Tuning an antibody Fv against ribosomal protein eL20

The target is large ribosomal subunit protein eL20 from Methanomethylophilaceae: MKAFRITGTYANPRKRQDFSIEMSGIDEVAVREKALSTLGSKHKLKRREIEIESIVEVPRDQVQSHVVQYEIGE

The starting Fv, with each chain numbered sequentially, is: VH: QVQLQESGPGLVEPSGTLSLTCAVSGGSISSWTSWTWVRQTPGTGLEWIGEINYDGKPNYNPSLKSRVTISVDKSKNQFSLKLSSVIAADTAAYYCARTGEFSTSLVYWGQGTLVTVSS VL: DIQMTQSPSSLSASVGDRVSITCRASQNVRSLRNWYQQKPGKAPKLLINAASNRQSGVPSRVSGSGSGTDFTLTISSLQSEDFATYYCQQGYNVPRTFGQGTKVEIK

The predicted pose of the binder on its target:
């Protein structure tokens, strides 16, 4: 399990909104799917309305989400 | 419309504890927003103090070391700042703020409150 | 910490002028680049987030551009309500650091 920071923007009815979230996963493909599912479910967005701009693996000491830090273990 | 208002003592003695509360109206705390404290002085400008999300786990500015505590009271729809062992350099205007969902940009701001550390 | 260096620290301009404020980040902050406006006695107000996205109520004369390390706020035709102090901020890493500010004054 690795930690990733996913950044980008998504469509809100009239304005694009930024996002920055952290997810645990095996690789970029897994966390991309997690991010799309989370954003789509929460805001009822189609995948075309979500633009992922970066996915970066984050070292343990730079992880900001305590849940993700727990999930990636020691 | 989300509105934020700071409250607390405007004067704190050196080595004491600065304690502020931010009351939130027009919206509820959620797990995909962060509740943030920022302070401002003419000499240092805007300084990000720390943030806390709904799950109660804060992130703090390392420059404030372990002197800072940010916590949430969900039953009152409030979050708070405590800064211990205050010195003159902690005299500032203190703002509470909130991000948008999934965001780190500060969309909603309180009006600010001046806190003076007396000599 | 990511250092945010803002330039210039102040400028004087007339109504109708085009002004630009630049910000340099010590590390790539991706699109997590914000601009705030602050008037005396008031809280900062978010103008631009996500590098170039204008907030509700922000006029089209205000725009953001640039890269994750060098980025610019431009006011294409300065109006009287634009005289204020402007701050850049990165939201990529904790602490979410601000630039030192740029005061825009009437000439």
């Amino acid at each position: 399990m690795k930690a990733f920071r996913i950044t980008g923007t998504y469509a809100n009815p009239r304005k694009r909104q930024d996002f920055s979230i952290e997810m645990s996963g095996i690789d970029e493909v897994a966390v991309r799917e997690k991010a799309l599912s989370t954003l789509g479910s929460k805001h009822k967005l189609k995948r075309r309305e979500i633009e992922i701009e970066s996915i970066v693996e984050v070292p343990r000491d730079q992880v900001q989400s305590h849940v993700v830090q727990y999930e990636i273990g020691e | 419309q989300v509105q934020l208002q700071e409250s607390g003592p405007g004067l704190v003695e050196p080595s004491g504890t600065l304690s502020l509360t931010c009351a939130v109206s027009g919206g509820s705390i959620s797990s995909w927003t962060s509740w943030t404290w920022v302070r401002q002085t003419p000499g240092t400008g805007l300084e990000w103090i720390g943030e806390i999300n709904y799950d109660g786990k804060p992130n703090y500015n390392p420059s404030l070391k372990s002197r800072v505590t940010i916590s949430v009271d969900k039953s009152k729809n409030q979050f708070s700042l405590k800064l211990s062992s205050v010195i003159a350099a902690d005299t500032a205007a203190y703002y509470c703020a909130r991000t948008g969902e999934f965001s780190t940009s500060l969309v909603y701001w309180g009006q600010g409150t001046l806190v003076t550390v007396s000599s | 910490d990511i250092q945010m260096t803002q330039s210039p620290s102040s400028l004087s301009a007339s109504v109708g002028d085009r002004v630009s404020i630049t910000c340099r980040a010590s590390q790539n902050v991706r699109s997590l680049r914000n601009w705030y406006q602050q008037k005396p006695g008031k809280a900062p107000k978010l103008l631009i987030n996500a590098a170039s996205n204008r907030q509700s109520g922000v006029p089209s004369r205000v725009s953001g551009s640039g890269s994750g390390t060098d980025f610019t706020l431009t006011i294409s035709s300065l109006q009287s309500e634009d005289f204020a102090t402007y701050y850049c901020q990165q939201g990529y890493n904790v602490p979410r650091t601000f630039g030192q500010g740029t005061k825009v004054e009437i000439k």

All structures and effects described here are computed predictions, and none has been measured.

What happens when VH P58K+S103E alters CDR-H2 and CDR-H3 together? The predicted effect is strongly negative, and the mutant cannot be placed reliably on the target. In the starting design, the incumbent for now, the backbone of VH P58 hydrogen-bonds to target H66, while VH S103 rests against target D18 and hydrogen-bonds to it. A glutamate there would probably repel the aspartate, although the loss of the proline may also contribute.

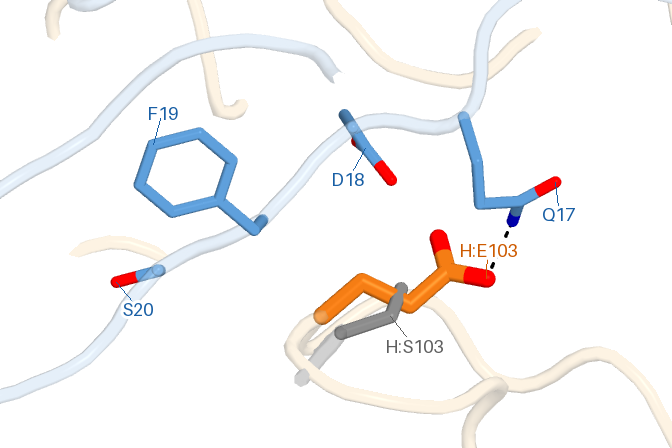
VH S103E is shown near target Q17, D18, F19 and S20, with the old side chain in gray, the new one in orange and target residues in blue. These views use one predicted model apiece and draw its polar contacts as dashes; the discussion ignores those that don't recur across predictions.

How does VH D55Y, in CDR-H2, fare? It is predicted to be neutral, so the incumbent stays. The aspartate only grazes target V67, whereas the tyrosine hydrogen-bonds to the backbone of target E22 and lies against Q64 and S65. Neighboring VH N53 and Y54 gain hydrogen bonds too, but contacts with target F19, T38 and H66 disappear. The gains and losses may simply cancel.

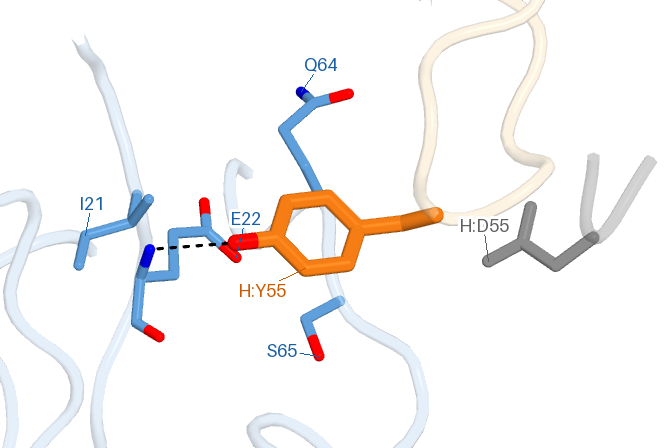
VH D55Y is shown with target I21, E22, Q64 and S65, the old binder laid onto the new pose.

What about a tyrosine in CDR-H3, with VH S105Y? This mutant comes out behind in the prediction, and its placement is uncertain. The serine hydrogen-bonds to target D18. Tyrosine also has a hydroxyl, but carries it at the far end of a ring, probably too far out to serve the same partner.

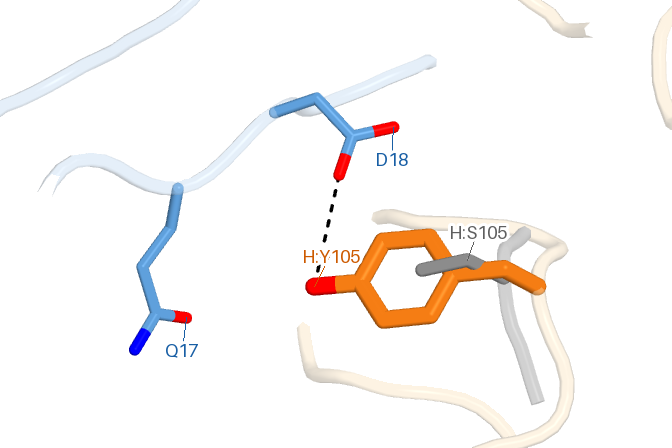
VH S105Y is shown beside target Q17 and D18.

What does VL Y92R do to CDR-L3? The substitution is predicted to be deleterious, again leaving no dependable binding arrangement. The tyrosine lies against R5 and T7 on a target strand. Arginine removes that aromatic surface and brings a positive charge near target R5, either of which could explain the setback.

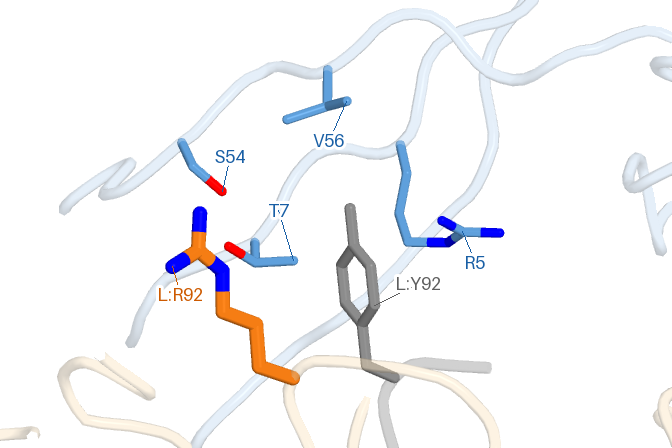
VL Y92R is shown with target R5, T7, S54 and V56.

How does CDR-H3 respond to VH F102K+S103G? The mutant falls far behind in the prediction, with no trustworthy pose. VH F102 nestles among target Y10, F19 and I21 and the helical stretch including L39, K42 and H43, and its backbone pairs with that of target S20. Lysine would put a charge into this largely nonpolar pocket, while glycine gives up the serine's bond to target D18. Both are plausible causes.

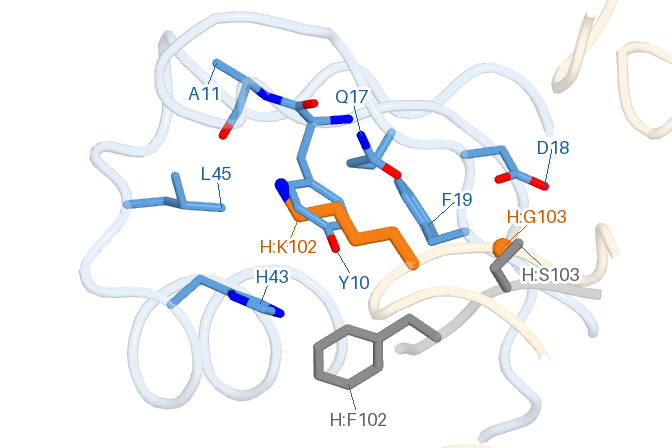
VH F102K+S103G is shown near target Y10, D18, F19 and H43, the mutant laid onto the earlier design's pose.

And if VL Y92W is tried in CDR-L3? It is predicted to be beneficial and becomes the incumbent. Tryptophan keeps the contacts with target R5 and T7, reaches V56 as well, and hydrogen-bonds through its backbone to R5 and Q64. VH D55 also picks up a bond to the backbone of target H66. The broader ring system seems to cover this face of the target's sheet more fully.

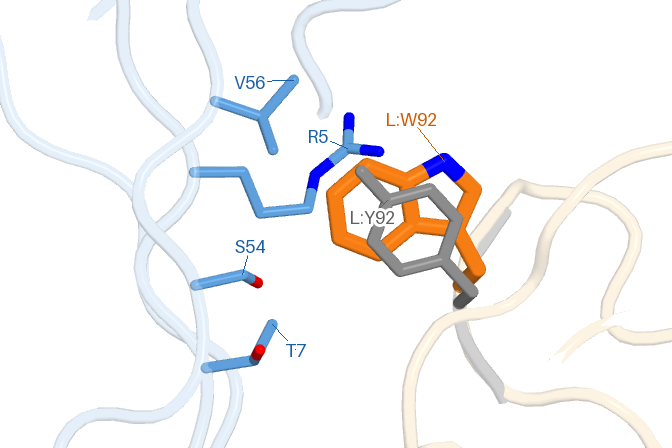
VL Y92W is shown with target R5, T7, S54 and V56.

Where does VL N49L+W92L, pairing a framework substitution with one in CDR-L3, land? It comes out behind in the prediction. VL N49 hydrogen-bonds to target D18, which leucine's side chain cannot do, and the replacement touches Q17 instead. VL L92 only brushes target R5 and T7, and VL R96 loses its bond to target Q64. New backbone bonds elsewhere apparently do not compensate, and the cost cannot be divided between the substitutions.

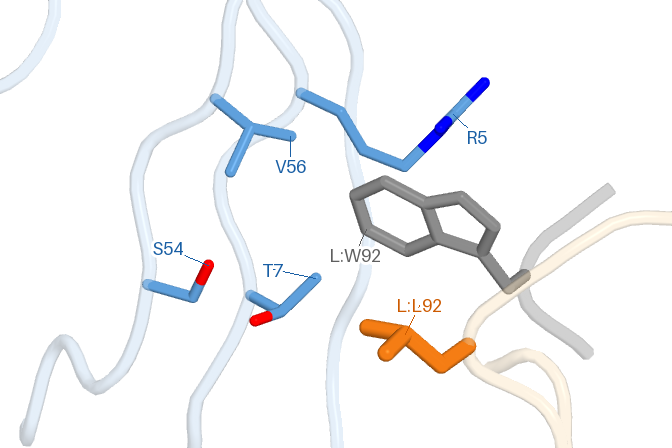
VL W92L is shown against target R5, T7, S54 and V56.

What follows from a tryptophan in CDR-L1, through VL L32W? The predicted effect is sharply negative. Locally the ring looks productive: where leucine touches target T7 and S20, it meets R5, S20 and I21 and hydrogen-bonds to T7. But over in CDR-H3, VH E101 loses its hold on target Y10 and H43, forming a salt bridge with K42 instead. The extra bulk may shift the whole Fv, so richer contacts at one site need not mean a better interface.

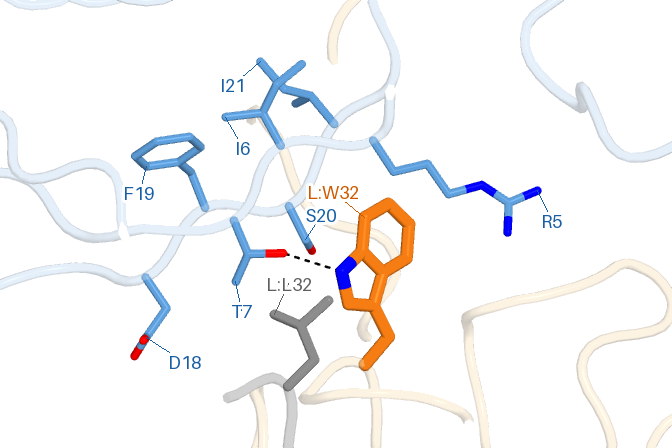
VL L32W is shown among target R5, T7, D18, S20 and I21.

How do VH F102I + VL S31L perform together? The pair comes out ahead in the prediction and takes over as the incumbent. Isoleucine gives up target T38, L39 and K42, but fits against Y10, F19, I21 and H43 and keeps the backbone pairing with S20. In CDR-L1, leucine trades the serine's hydrogen bond to target E53 for packing against T7, G8 and E53. VH S103 and T104 also gain bonds to target Q17 and D18, respectively. Nonpolar side chains seem to suit both sites, though neither substitution can be credited alone.

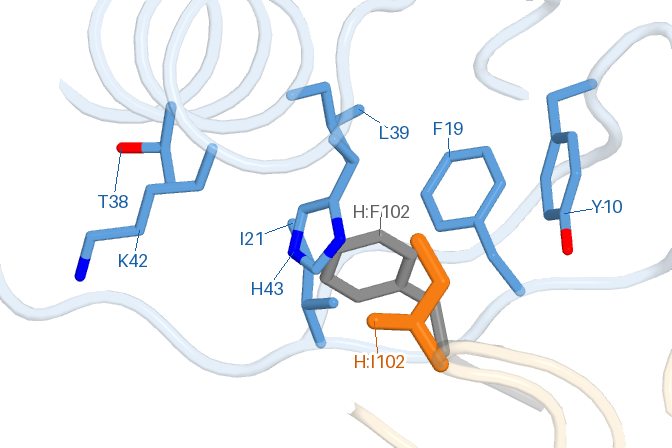
VH F102I is shown among target Y10, F19, I21, L39, K42 and H43.

What is the result of VH K57T + VL W92Q? It is predicted to be highly deleterious, and no convincing complex emerges. VH K57, in CDR-H2, leans on target H66, which the shorter threonine may not reach. Glutamine at VL 92 removes the ring that covers target R5, T7 and V56. That loss fits the earlier results at this position, but the threonine could share the blame.

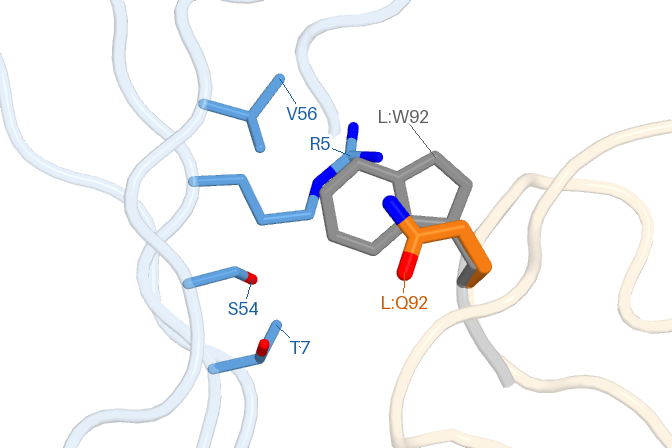
VL W92Q is shown with target R5, T7, S54 and V56, the mutant laid onto the earlier design's pose.

What does VH I102D do on its own? The predicted effect is negative and large, with the pose left unresolved. Aspartate is close to isoleucine in size, but it would bury a carboxylate beside target Y10, F19 and I21. Stripping water from a charged group is costly, which likely explains why this pocket accepts phenylalanine or isoleucine and rejects aspartate.

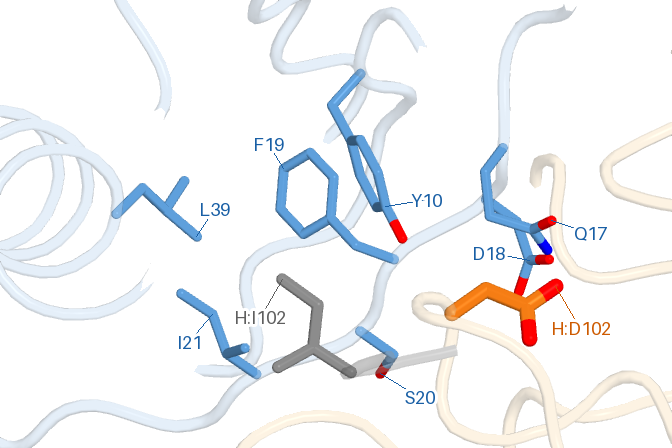
VH I102D is shown near target Y10, F19, S20, I21 and L39, the mutant laid onto the earlier design's pose.

How does VL N49G+R96E compare with the incumbent? It trails by a wide margin in the prediction and has no reliable docking arrangement. VL N49 now hydrogen-bonds to the backbone of target D18, and VL R96, in CDR-L3, to target Q64. Glycine deletes the first side chain and glutamate reverses the charge of the second. Both positions typically lie near the junction of VH and VL, so the loops might be disturbed as well.

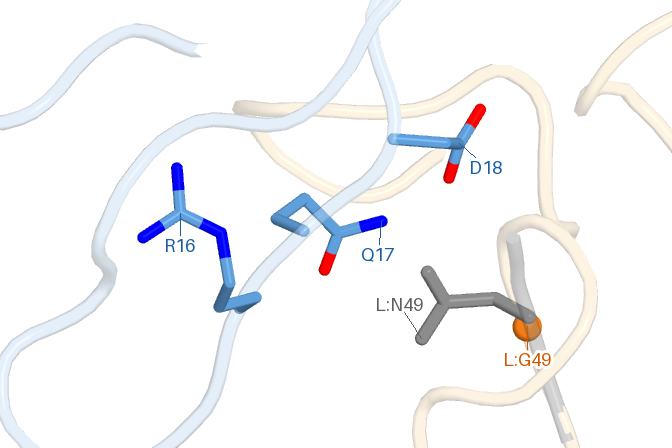
VL N49G is shown beside target R16, Q17 and D18, the mutant laid onto the earlier design's pose.

What if VL W92L is made by itself? It is predicted to be strongly deleterious. Leucine keeps the backbone bond to target Q64, but loses the one to R5 along with the packing against R5, T7 and V56. VL L31 also slips off target T7. Isolated in this way, the substitution suggests that hydrophobicity is not enough here and that the broad, flat ring matters.

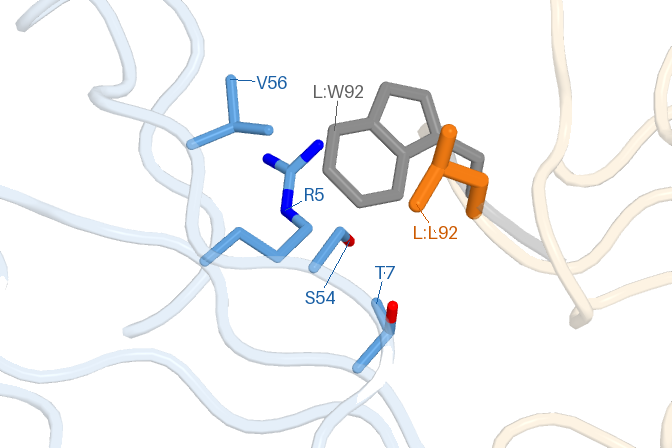
VL W92L is shown near target R5, T7, S54 and V56.

What comes of VH W32Y + VL R54F, in CDR-H1 and CDR-L2? The prediction puts the mutant about level with the incumbent, which is retained. Tyrosine still touches target H43 but no longer K42, and VL 54 merely skims target K15 as either arginine or phenylalanine. VL A51 gains contact with target Q17 and D18 as VH S103 and T104 lose some of theirs. Both substituted positions appear to allow some latitude.

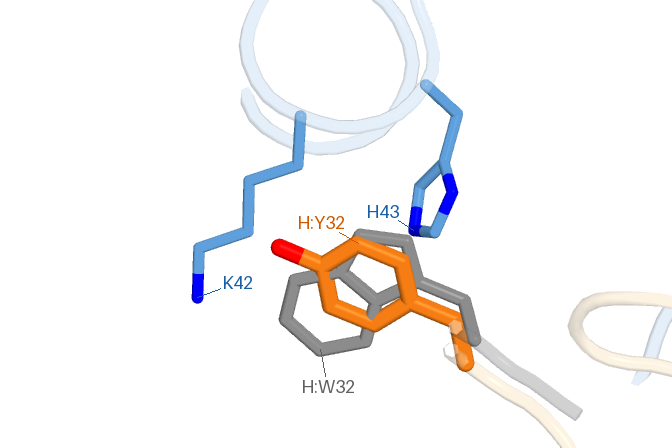
VH W32Y is shown beside target K42 and H43.

How does the design respond to VL L32N+N93L? It comes out far behind in the prediction. The leucine at VL 32 rests against target T7 and D18, and the asparagine at VL 93 hydrogen-bonds to target R5. With the residue types exchanged, both make only glancing contact, and CDR-H3 loses interactions with target Y10, Q17 and D18. The composition is unchanged, so the placement of polar and nonpolar groups seems to be what counts.

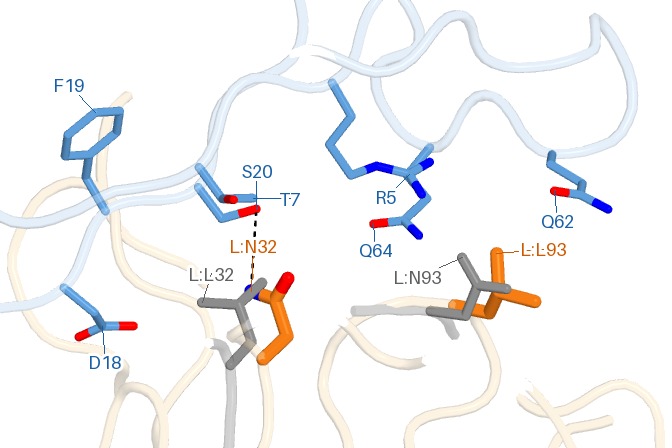
VL L32N+N93L is shown with target R5, T7, D18, S20, Q62 and Q64.

What happens if VL L31S+W92Y restores the starting VL sequence? The predicted effect is heavily negative. Serine regains its hydrogen bond to target E53 but leaves T7 and G8, and tyrosine loses target V56 and the backbone bond to R5. Only VH F102I now separates this mutant from the start, which suggests that the incumbent owes much of its advantage to the two VL substitutions.

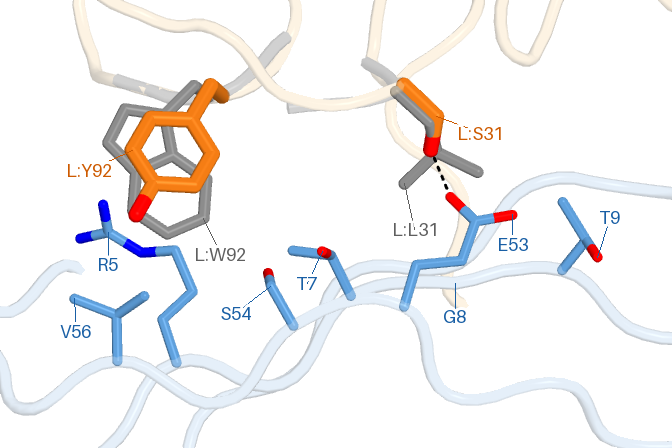
VL L31S+W92Y is shown with target R5, T7, G8, E53 and V56.

And how does VH D55Y+L106P fare? The pair is predicted to be beneficial and becomes the incumbent. VH Y55 again bonds to the backbone of target E22 and lies against Q64 and S65, where the aspartate has no lasting contact. VH N53, Y54 and K57 gain bonds to target Q64 and the backbones of S20 and V63, respectively, while contacts with H66 and between VH E101 and target H43 are lost. VH 106 has no steady target contact before or after, though proline might stiffen CDR-H3. Since VH D55Y is neutral in the starting design, the gain could depend on the proline or on the substitutions adopted in between.

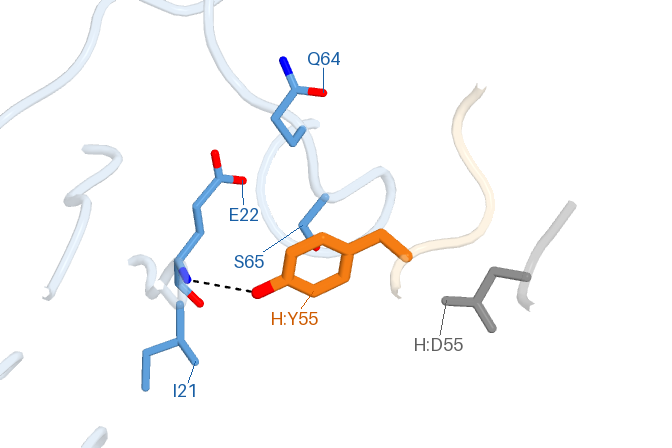
VH D55Y is shown near target I21, E22, Q64 and S65, the old binder laid onto the new pose.

This mutant is the best overall, carrying VH D55Y+F102I+L106P and VL S31L+Y92W. It is predicted to be far ahead of the start, with a confidently modelled interface. Its sequence is: VH: QVQLQESGPGLVEPSGTLSLTCAVSGGSISSWTSWTWVRQTPGTGLEWIGEINYYGKPNYNPSLKSRVTISVDKSKNQFSLKLSSVIAADTAAYYCARTGEISTSPVYWGQGTLVTVSS VL: DIQMTQSPSSLSASVGDRVSITCRASQNVRLLRNWYQQKPGKAPKLLINAASNRQSGVPSRVSGSGSGTDFTLTISSLQSEDFATYYCQQGWNVPRTFGQGTKVEIK

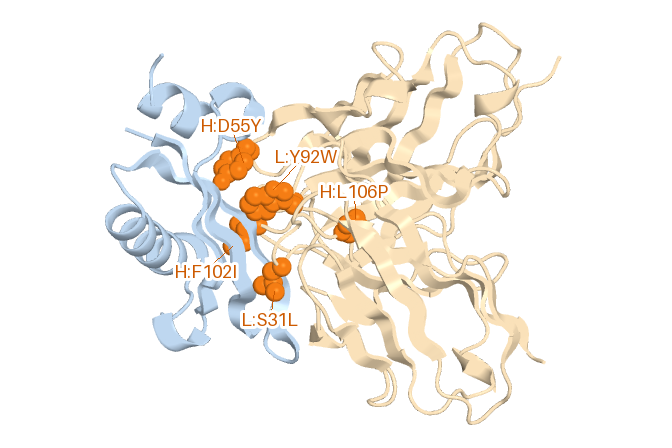
The whole final complex is shown with the target in pale blue, the binder in pale orange and the side chains that differ from the start as orange spheres.

What, then, does this target want from a binder? The predictions favor a nonpolar side chain at VH 102, seated among target Y10, F19, I21 and H43 with its backbone paired to S20, and a large aromatic at VL 92, best of all tryptophan, spread over target R5, T7 and V56. Around target D18 they favor small hydrogen-bonding residues: serines at VH 103 and 105 and asparagine at VL 49. Leucines at VL 31 and 32 cover the sheet, and asparagine at VL 93 engages target R5. Tyrosine at VH 55 reaches target E22, Q64 and S65, though it comes out ahead only in combination.

The predictions argue against a charge at VH 102, a smaller or positively charged side chain at VL 92, and bulky rings at VL 32 or VH 105. An acid facing target D18 also looks unwise, although it is tested only as part of a pair.